# Designing a nanobody against a SAM-dependent methyltransferase

The target is a SAM-dependent methyltransferase from Ilyobacter, possibly a single domain of it: MTEKEILEKTVAFLEELGKKAGNMMPGDQRKYLARYSIGSMESLRRFWKYKKKQLDDIKGGQCGRFGPKRKSSS

The starting nanobody, numbered sequentially along its chain: QVQLVESGGGLVQPGRSLRLSCAASGYVLMFYNVAWYRQAPGKQRELVASISNDGSTNYADSVKGRFTISRDNGKNTVYLQMNSLKPEDTAVYYCNVPNIDYWGQGTQVTVSS

Folding the sequences together gives this model.
């Protein structure tokens, strides 16, 4: 499994956790997240943001690399 | 620290349109049900529209067919498109995540000729 595929699965998993937990009552939410060693919705958000950024960097950074091109004719 | 910030309100003539935005910091809005409420002077705050985290929507009878709630998860933003505005739509509009006890200042919508 490639790094990109691992990140895609990780981000999808965190998104599903967030969608399931987000509307739970606070006590149920805490118990649900604890099953995954996550302490809060804030921690989940930070994990998701971190992994999402890594994935976005792989998908987007290759084509939009910073810096000028020196080869105007090729 | 968590904020929900409403914008896009203004003074418009009857029959015109406005699009309200609800931007969040500290929340990933796609995880939550998000709702728009409104409160006119001297009246109770009322639910206008809601969008669930699975994309299902619900509307107050008074706005069905005229207002559309939508979500852009890439921008972490929820919108309320308000078409065919009437003077009775005049109110302060709030976005809110029902499980979170936080209300911002809202955005004023005034519909008057």

All structures and changes in binding described here are computed predictions, not measurements.

1. What does Gly26Asn/Phe31Trp/Asn99Tyr do to the starting binder? In CDR1, Gly26 hydrogen-bonds through its backbone to the target's Arg45, and Phe31 lies against the target's helical residues Glu15, Gly18, Met41, Leu44 and Trp48. In CDR3, Asn99 hydrogen-bonds to the target backbone at Gly22 and Asn23. The modelled interface improves greatly, and all three mutations are carried forward. Asn26 only grazes the target's Glu42 and Arg45. Trp31 occupies the same helical patch, trading Glu15 for Lys19 and Arg45, while Tyr99 spreads along the target's Asn23, Met24, Met25 and Pro26. Broader packing may outweigh the lost hydrogen bonds, but this step cannot credit any one mutation.

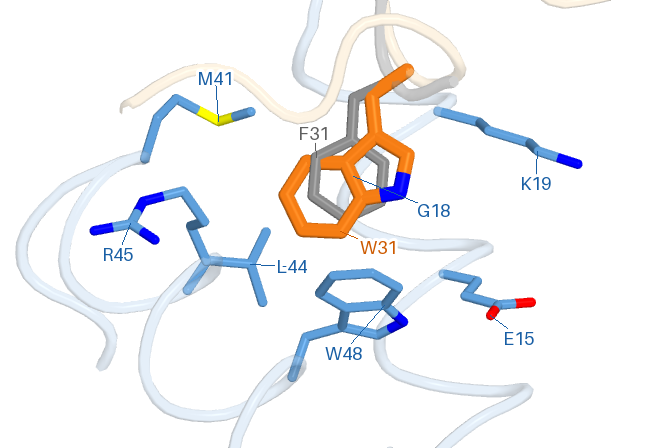
Phe31Trp near the target's Gly18, Met41, Leu44 and Trp48, with the old side chain gray, the new one orange and target residues blue. These views use one predicted model apiece and draw its polar contacts as dashes; a bond that most other predictions lack is treated as absent in the text.

2. How does Tyr27Asp/Asn53Asp/Pro98Ser fare? The binder's Tyr27 brushes the target's Arg45, Asn53 in CDR2 hydrogen-bonds to the backbone of the target's Lys19, and Pro98 rests on its Asn23. The variant falls far behind the best design so far in the prediction. Asp27 forms salt bridges with the target's Arg45 and Lys49, and Trp31 gains a backbone hydrogen bond to Asn23. However, Asp53 loses its hydrogen bond and Ser98 hardly reaches the target. The binder's Tyr32 also leaves the target's Met41, and its Asn33 loses a hydrogen bond to Asn23. The new charge pairs apparently cannot make up for these losses.

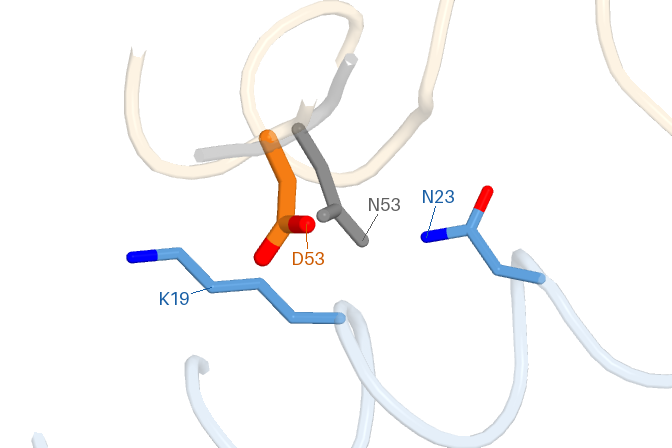
Asn53Asp beside the target's Lys19 and Asn23.

3. What about Tyr32Phe/Asn33Gln/Tyr99Lys? In CDR1, Tyr32 sits against the target's Gly22 and Met41, and Asn33 hydrogen-bonds to the target's Asn23 through both backbone and side chain. Tyr99 covers the target from Asn23 to Pro26. This variant underperforms badly in silico, with no reliable placement on the target. Removing a hydroxyl, lengthening an amide and replacing a ring with a charge could each contribute.

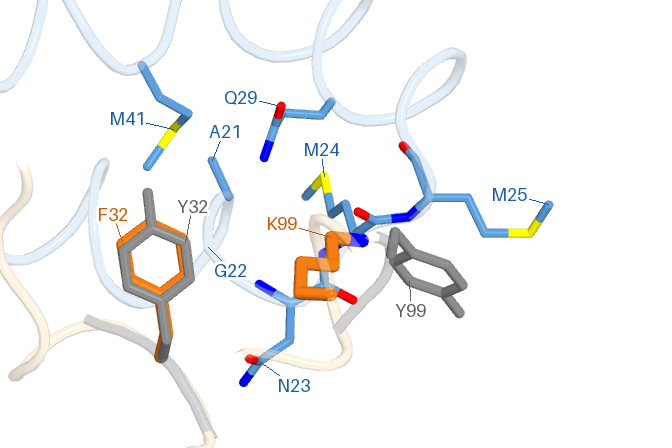
Tyr99Lys and Tyr32Phe, overlaid on the earlier design's pose, near the target's Gly22, Asn23, Met25 and Met41.

4. Can Tyr32Lys replace the ring that lies against the target's Gly22 and Met41? The result is expected to be a much weaker binder. Lys32 hydrogen-bonds to the Gly22 backbone but gives up the packing. Its CDR1 neighbors shift too: Val28 moves from the target's Trp48 toward Met41 and Glu42, and Met30 from Glu15 to Arg45. Glycine leaves a flat spot on a helix, which a ring probably covers better than a flexible, charged chain.

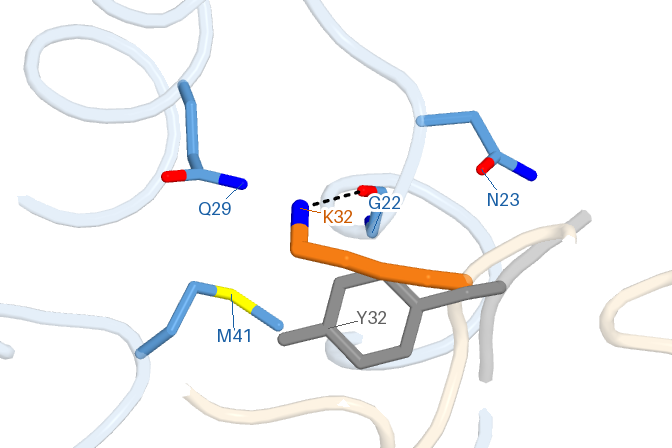
Tyr32Lys with the target's Gly22, Asn23, Gln29 and Met41.

5. What happens when Trp31Phe restores the original ring? Trp31 currently touches the target's Gly18, Lys19, Met41, Leu44, Arg45 and Trp48. The prediction is essentially unchanged, and Trp31 stays. Phe31 regains the target's Glu15 and lets go of Lys19 and Arg45, keeping the hydrophobic center of the patch. Either ring seems adequate, which suggests that the gain in step 1 owes more to Asn26, Tyr99 or both.

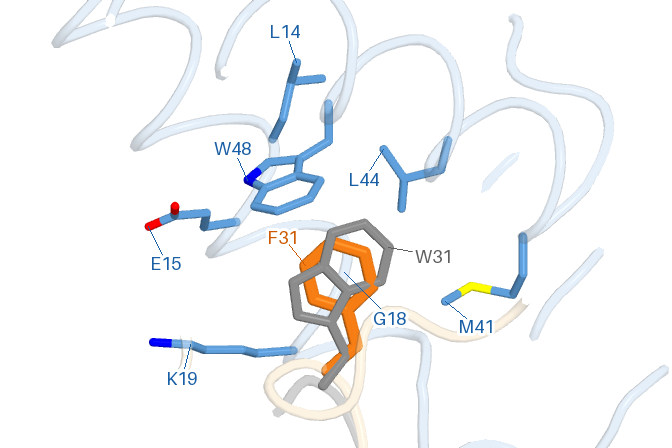
Trp31Phe among the target's Glu15, Gly18, Met41, Leu44 and Trp48.

6. Does Trp31Met suit that same patch around the target's Gly18, Met41, Leu44 and Trp48? The modelled interface deteriorates sharply, and the binder's position becomes uncertain. Methionine is hydrophobic, but also narrow and flexible. Since phenylalanine and tryptophan both serve here, the site probably needs a broad, rigid aromatic face.

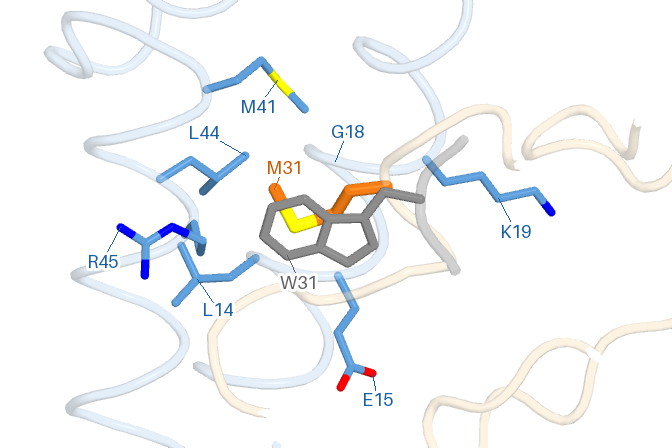
Trp31Met beside the target's Gly18, Lys19, Met41 and Leu44.

7. What comes of three consecutive rings in CDR1, with Trp31Phe/Tyr32Trp/Asn33Tyr? The old residues contact, respectively, the target's helical patch, its Gly22 and Met41, and its Asn23. The variant comes out far behind in the prediction and has no dependable binding arrangement. Phe31 alone makes little difference, so suspicion falls on the other two mutations, which may crowd the target's Gly22 and Asn23 or disrupt the hydrogen bonding there.

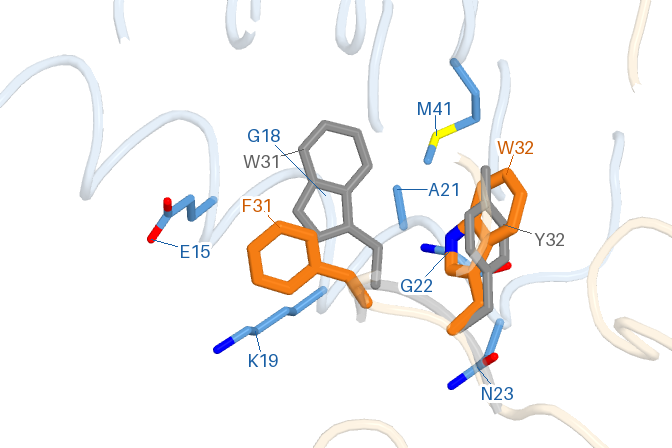
Trp31Phe and Tyr32Trp, superimposed on the earlier design's pose, near the target's Gly18, Gly22, Asn23 and Met41.

8. What is the effect of Pro98Ala, at a CDR3 residue that touches only the target's Asn23? Much weaker binding is predicted. Ala98 keeps no consistent contact with the target. So small a lost contact hardly explains the drop. Proline restricts the backbone, and it may hold this short loop in a shape that presents Tyr99 to the target.

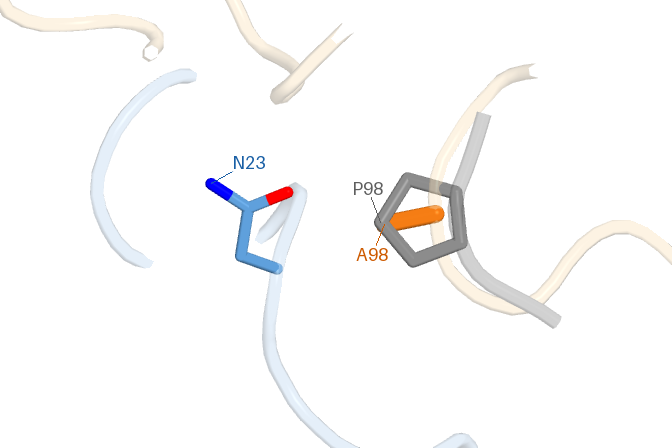
Pro98Ala near the target's Asn23, with the earlier binder laid onto the new pose.

9. How does the binder respond to Val28Ile/Tyr32Trp/Asn33Phe? Val28 in CDR1 nestles against the target's Arg45 and Trp48, Tyr32 against its Gly22 and Met41, and Asn33 hydrogen-bonds to its Asn23. The variant underperforms by a wide margin in silico and cannot be placed with confidence. All three side chains grow, and phenylalanine has no side-chain hydrogen bond to offer. Crowding or the lost polar pairing could be responsible.

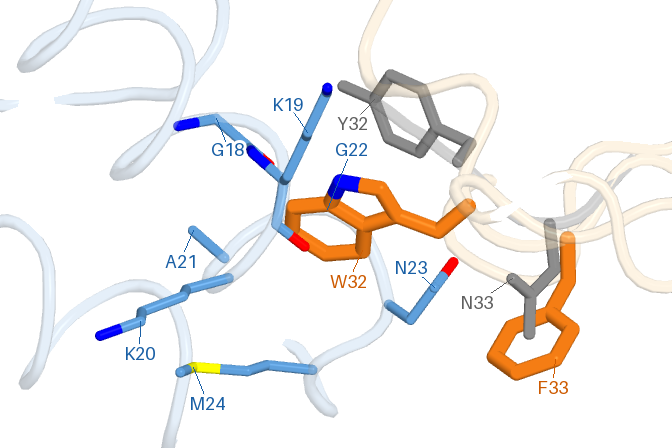
Tyr32Trp and Asn33Phe, overlaid on the earlier design's pose, near the target's Lys19, Gly22 and Asn23.

10. What does Met30Ala do, shortening a CDR1 side chain that lies against the target's Glu15 and Trp48? The variant comes out ahead in the prediction and becomes the best design so far. Ala30 only skims the target's Lys19, so its own contacts do not explain the gain. The binder's Trp31 now reaches the target's Glu15 as well, while Tyr99 no longer rests on Pro26. Removing the long methionine may let Trp31 settle more fully into its patch.

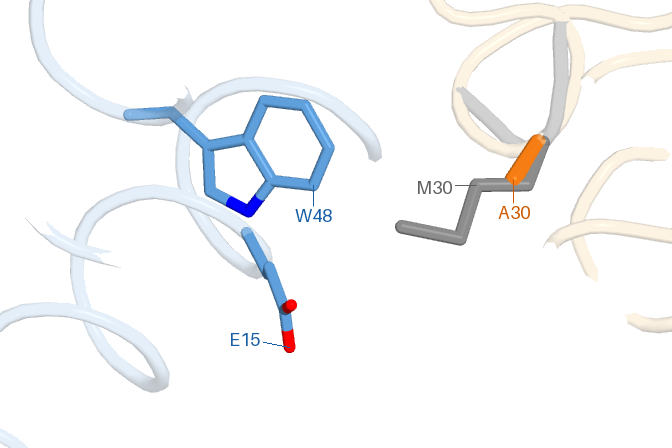
Met30Ala with the target's Glu15 and Trp48.

11. With Ala30 in place, can Tyr32Arg take over the tyrosine's contacts with the target's Gly22 and Met41? The modelled interface deteriorates greatly. Arg32 touches Gly22 and hydrogen-bonds to its backbone, but misses Met41. As with Lys32, the binder's Val28 slides off the target's Trp48, and this time Tyr99 also loses the target's Met24. Both positive side chains gain a hydrogen bond while unsettling CDR1, suggesting that the tyrosine ring helps seat the whole loop.

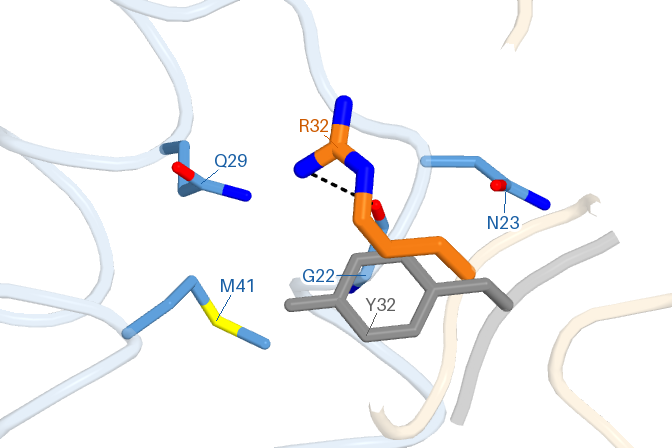
Tyr32Arg beside the target's Gly22, Asn23, Gln29 and Met41.

12. What follows from Val28Trp, where the valine meets the target's Arg45 and Trp48? This design is expected to be a far weaker binder. Trp28 touches the same target residues, so the contacts alone do not account for the result. Tryptophan can stack well with arginine or another ring, but here its bulk may strain a fit that suits compact valine.

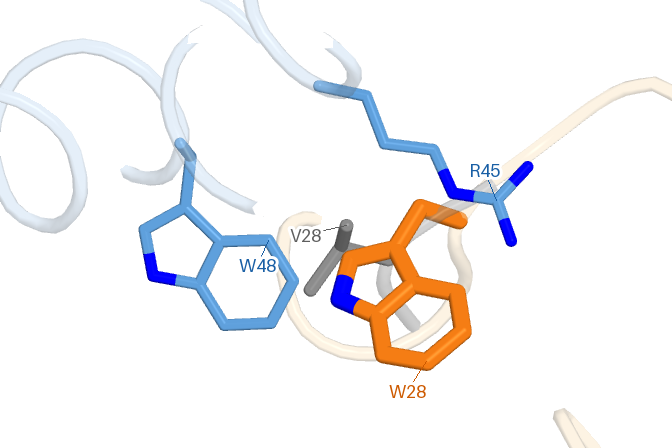
Val28Trp against the target's Arg45 and Trp48.

13. How does Tyr99Met fare on the target's loop, where the tyrosine covers Asn23, Met24 and Met25? It lands far behind in the prediction. Met99 retains Asn23 and Met25 but loses Met24. The binder's Asn53 gains a hydrogen bond to the target's Asn23, while Asn33 stops packing against that residue. A broad ring probably spans this loop better than a thin chain, and may also keep the neighboring contacts aligned.

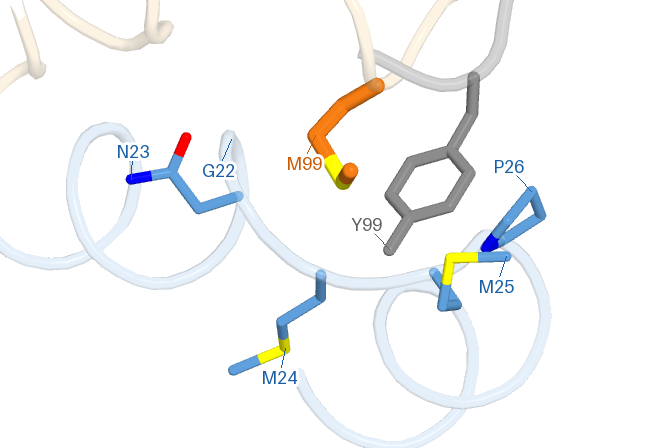
Tyr99Met along the target's Asn23, Met24, Met25 and Pro26.

14. What about Trp31Phe/Asn33Trp/Tyr99Asn? Trp31 fills the target's helical patch, Asn33 hydrogen-bonds to the target's Asn23, and Tyr99 lies along Asn23 to Met25. The variant strongly underperforms in silico, with no trustworthy pose. Phe31 is tolerated in step 5, so the likelier cause is disturbing both of the other residues, which meet the target at Asn23. Their separate effects are unknown.

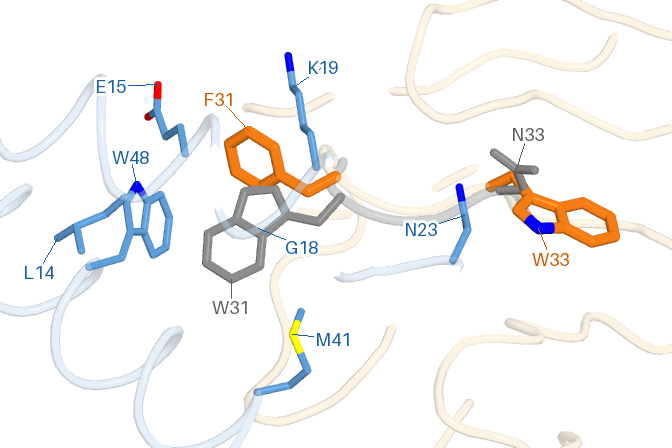
Trp31Phe and Asn33Trp, laid onto the earlier design's pose, near the target's Gly18, Asn23, Met41 and Trp48.

15. Where does Ala30Gly/Pro98Gln/Tyr99Val lead? Ala30 and Pro98 now make only glancing contact with the target's Lys19 and Asn23, respectively, while Tyr99 covers Asn23 to Met25. Predicted binding drops steeply. Gly30 still grazes Lys19, Gln98 has no lasting contact, and Val99 reaches only Asn23. Losing the proline and the ring echoes steps 8 and 13, although added flexibility from glycine could also contribute.

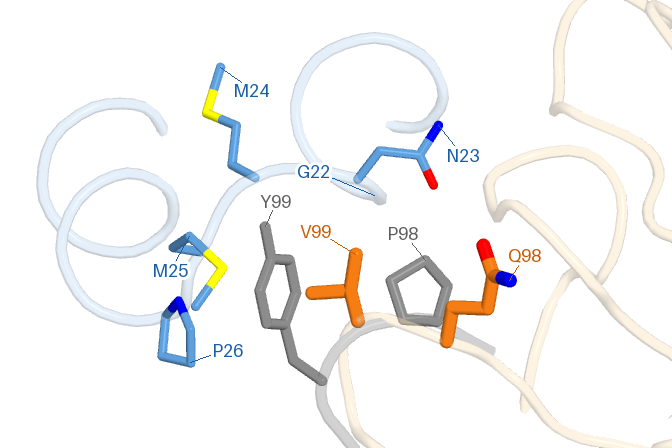
Tyr99Val and Pro98Gln near the target's Asn23, Met24 and Met25.

16. What does Tyr27Lys/Tyr32Leu/Asn33Lys bring? Tyr27 lightly touches the target's Arg45, Tyr32 lies against its Gly22 and Met41, and Asn33 hydrogen-bonds to its Asn23. The modelled interface deteriorates severely, leaving the binder's placement unresolved. The lysines add positive charge near a surface that already carries the target's Lys19 and Arg45, and leucine lacks tyrosine's flat face. Any of these changes could be at fault.

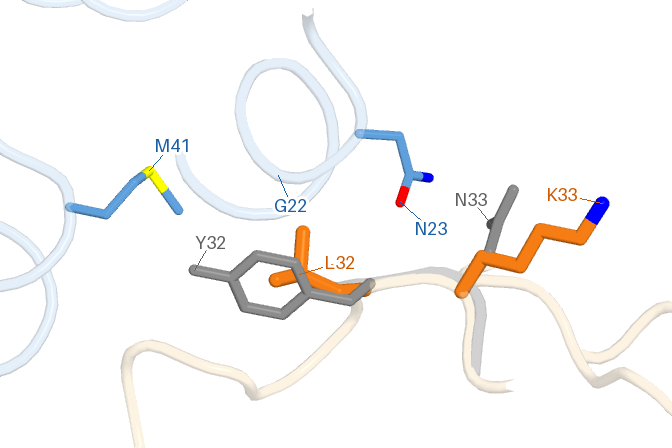
Tyr32Leu and Asn33Lys, superimposed on the earlier design's pose, near the target's Gly22, Asn23 and Met41.

The best design overall comes from step 10 and carries Gly26Asn/Met30Ala/Phe31Trp/Asn99Tyr. It has a confidently modelled interface and is expected to be a much stronger binder than the starting nanobody.

Its sequence is: QVQLVESGGGLVQPGRSLRLSCAASNYVLAWYNVAWYRQAPGKQRELVASISNDGSTNYADSVKGRFTISRDNGKNTVYLQMNSLKPEDTAVYYCNVPYIDYWGQGTQVTVSS

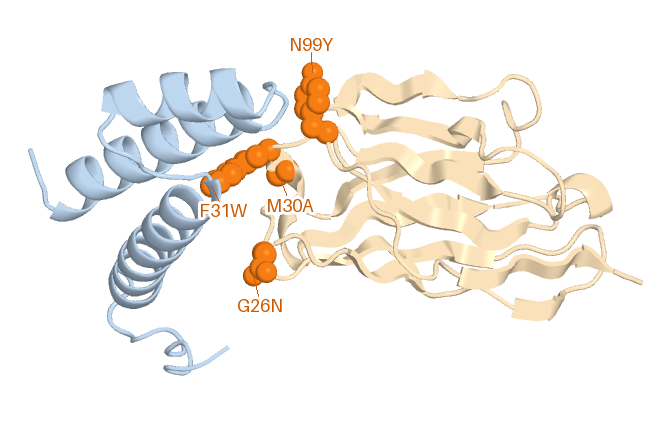
The whole final complex, with the target pale blue, the binder pale orange and side chains that differ from the start shown as orange spheres.

Against this target, the predictions favor aromatic rings at three binder positions. Trp or Phe at 31 covers the target's helical patch around Gly18, Met41, Leu44 and Trp48. Tyr32 lies against the target's Gly22 and Met41, and Tyr99 spans its loop from Asn23 to Met25. Around these rings, the favored residues are compact Val28 against the target's Arg45 and Trp48, small Ala30, and Pro98, which probably shapes CDR3. The binder's Asn33 and Asn53 supply hydrogen bonds to the target's Asn23 and Lys19 backbone, respectively. Both look worth keeping, though neither is changed on its own.

The predictions disfavor methionine in place of the rings at 31 and 99, positive side chains at 32, tryptophan at 28 and loss of the proline at 98. They also caution against accepting a new salt bridge or hydrogen bond at the cost of the packing around it.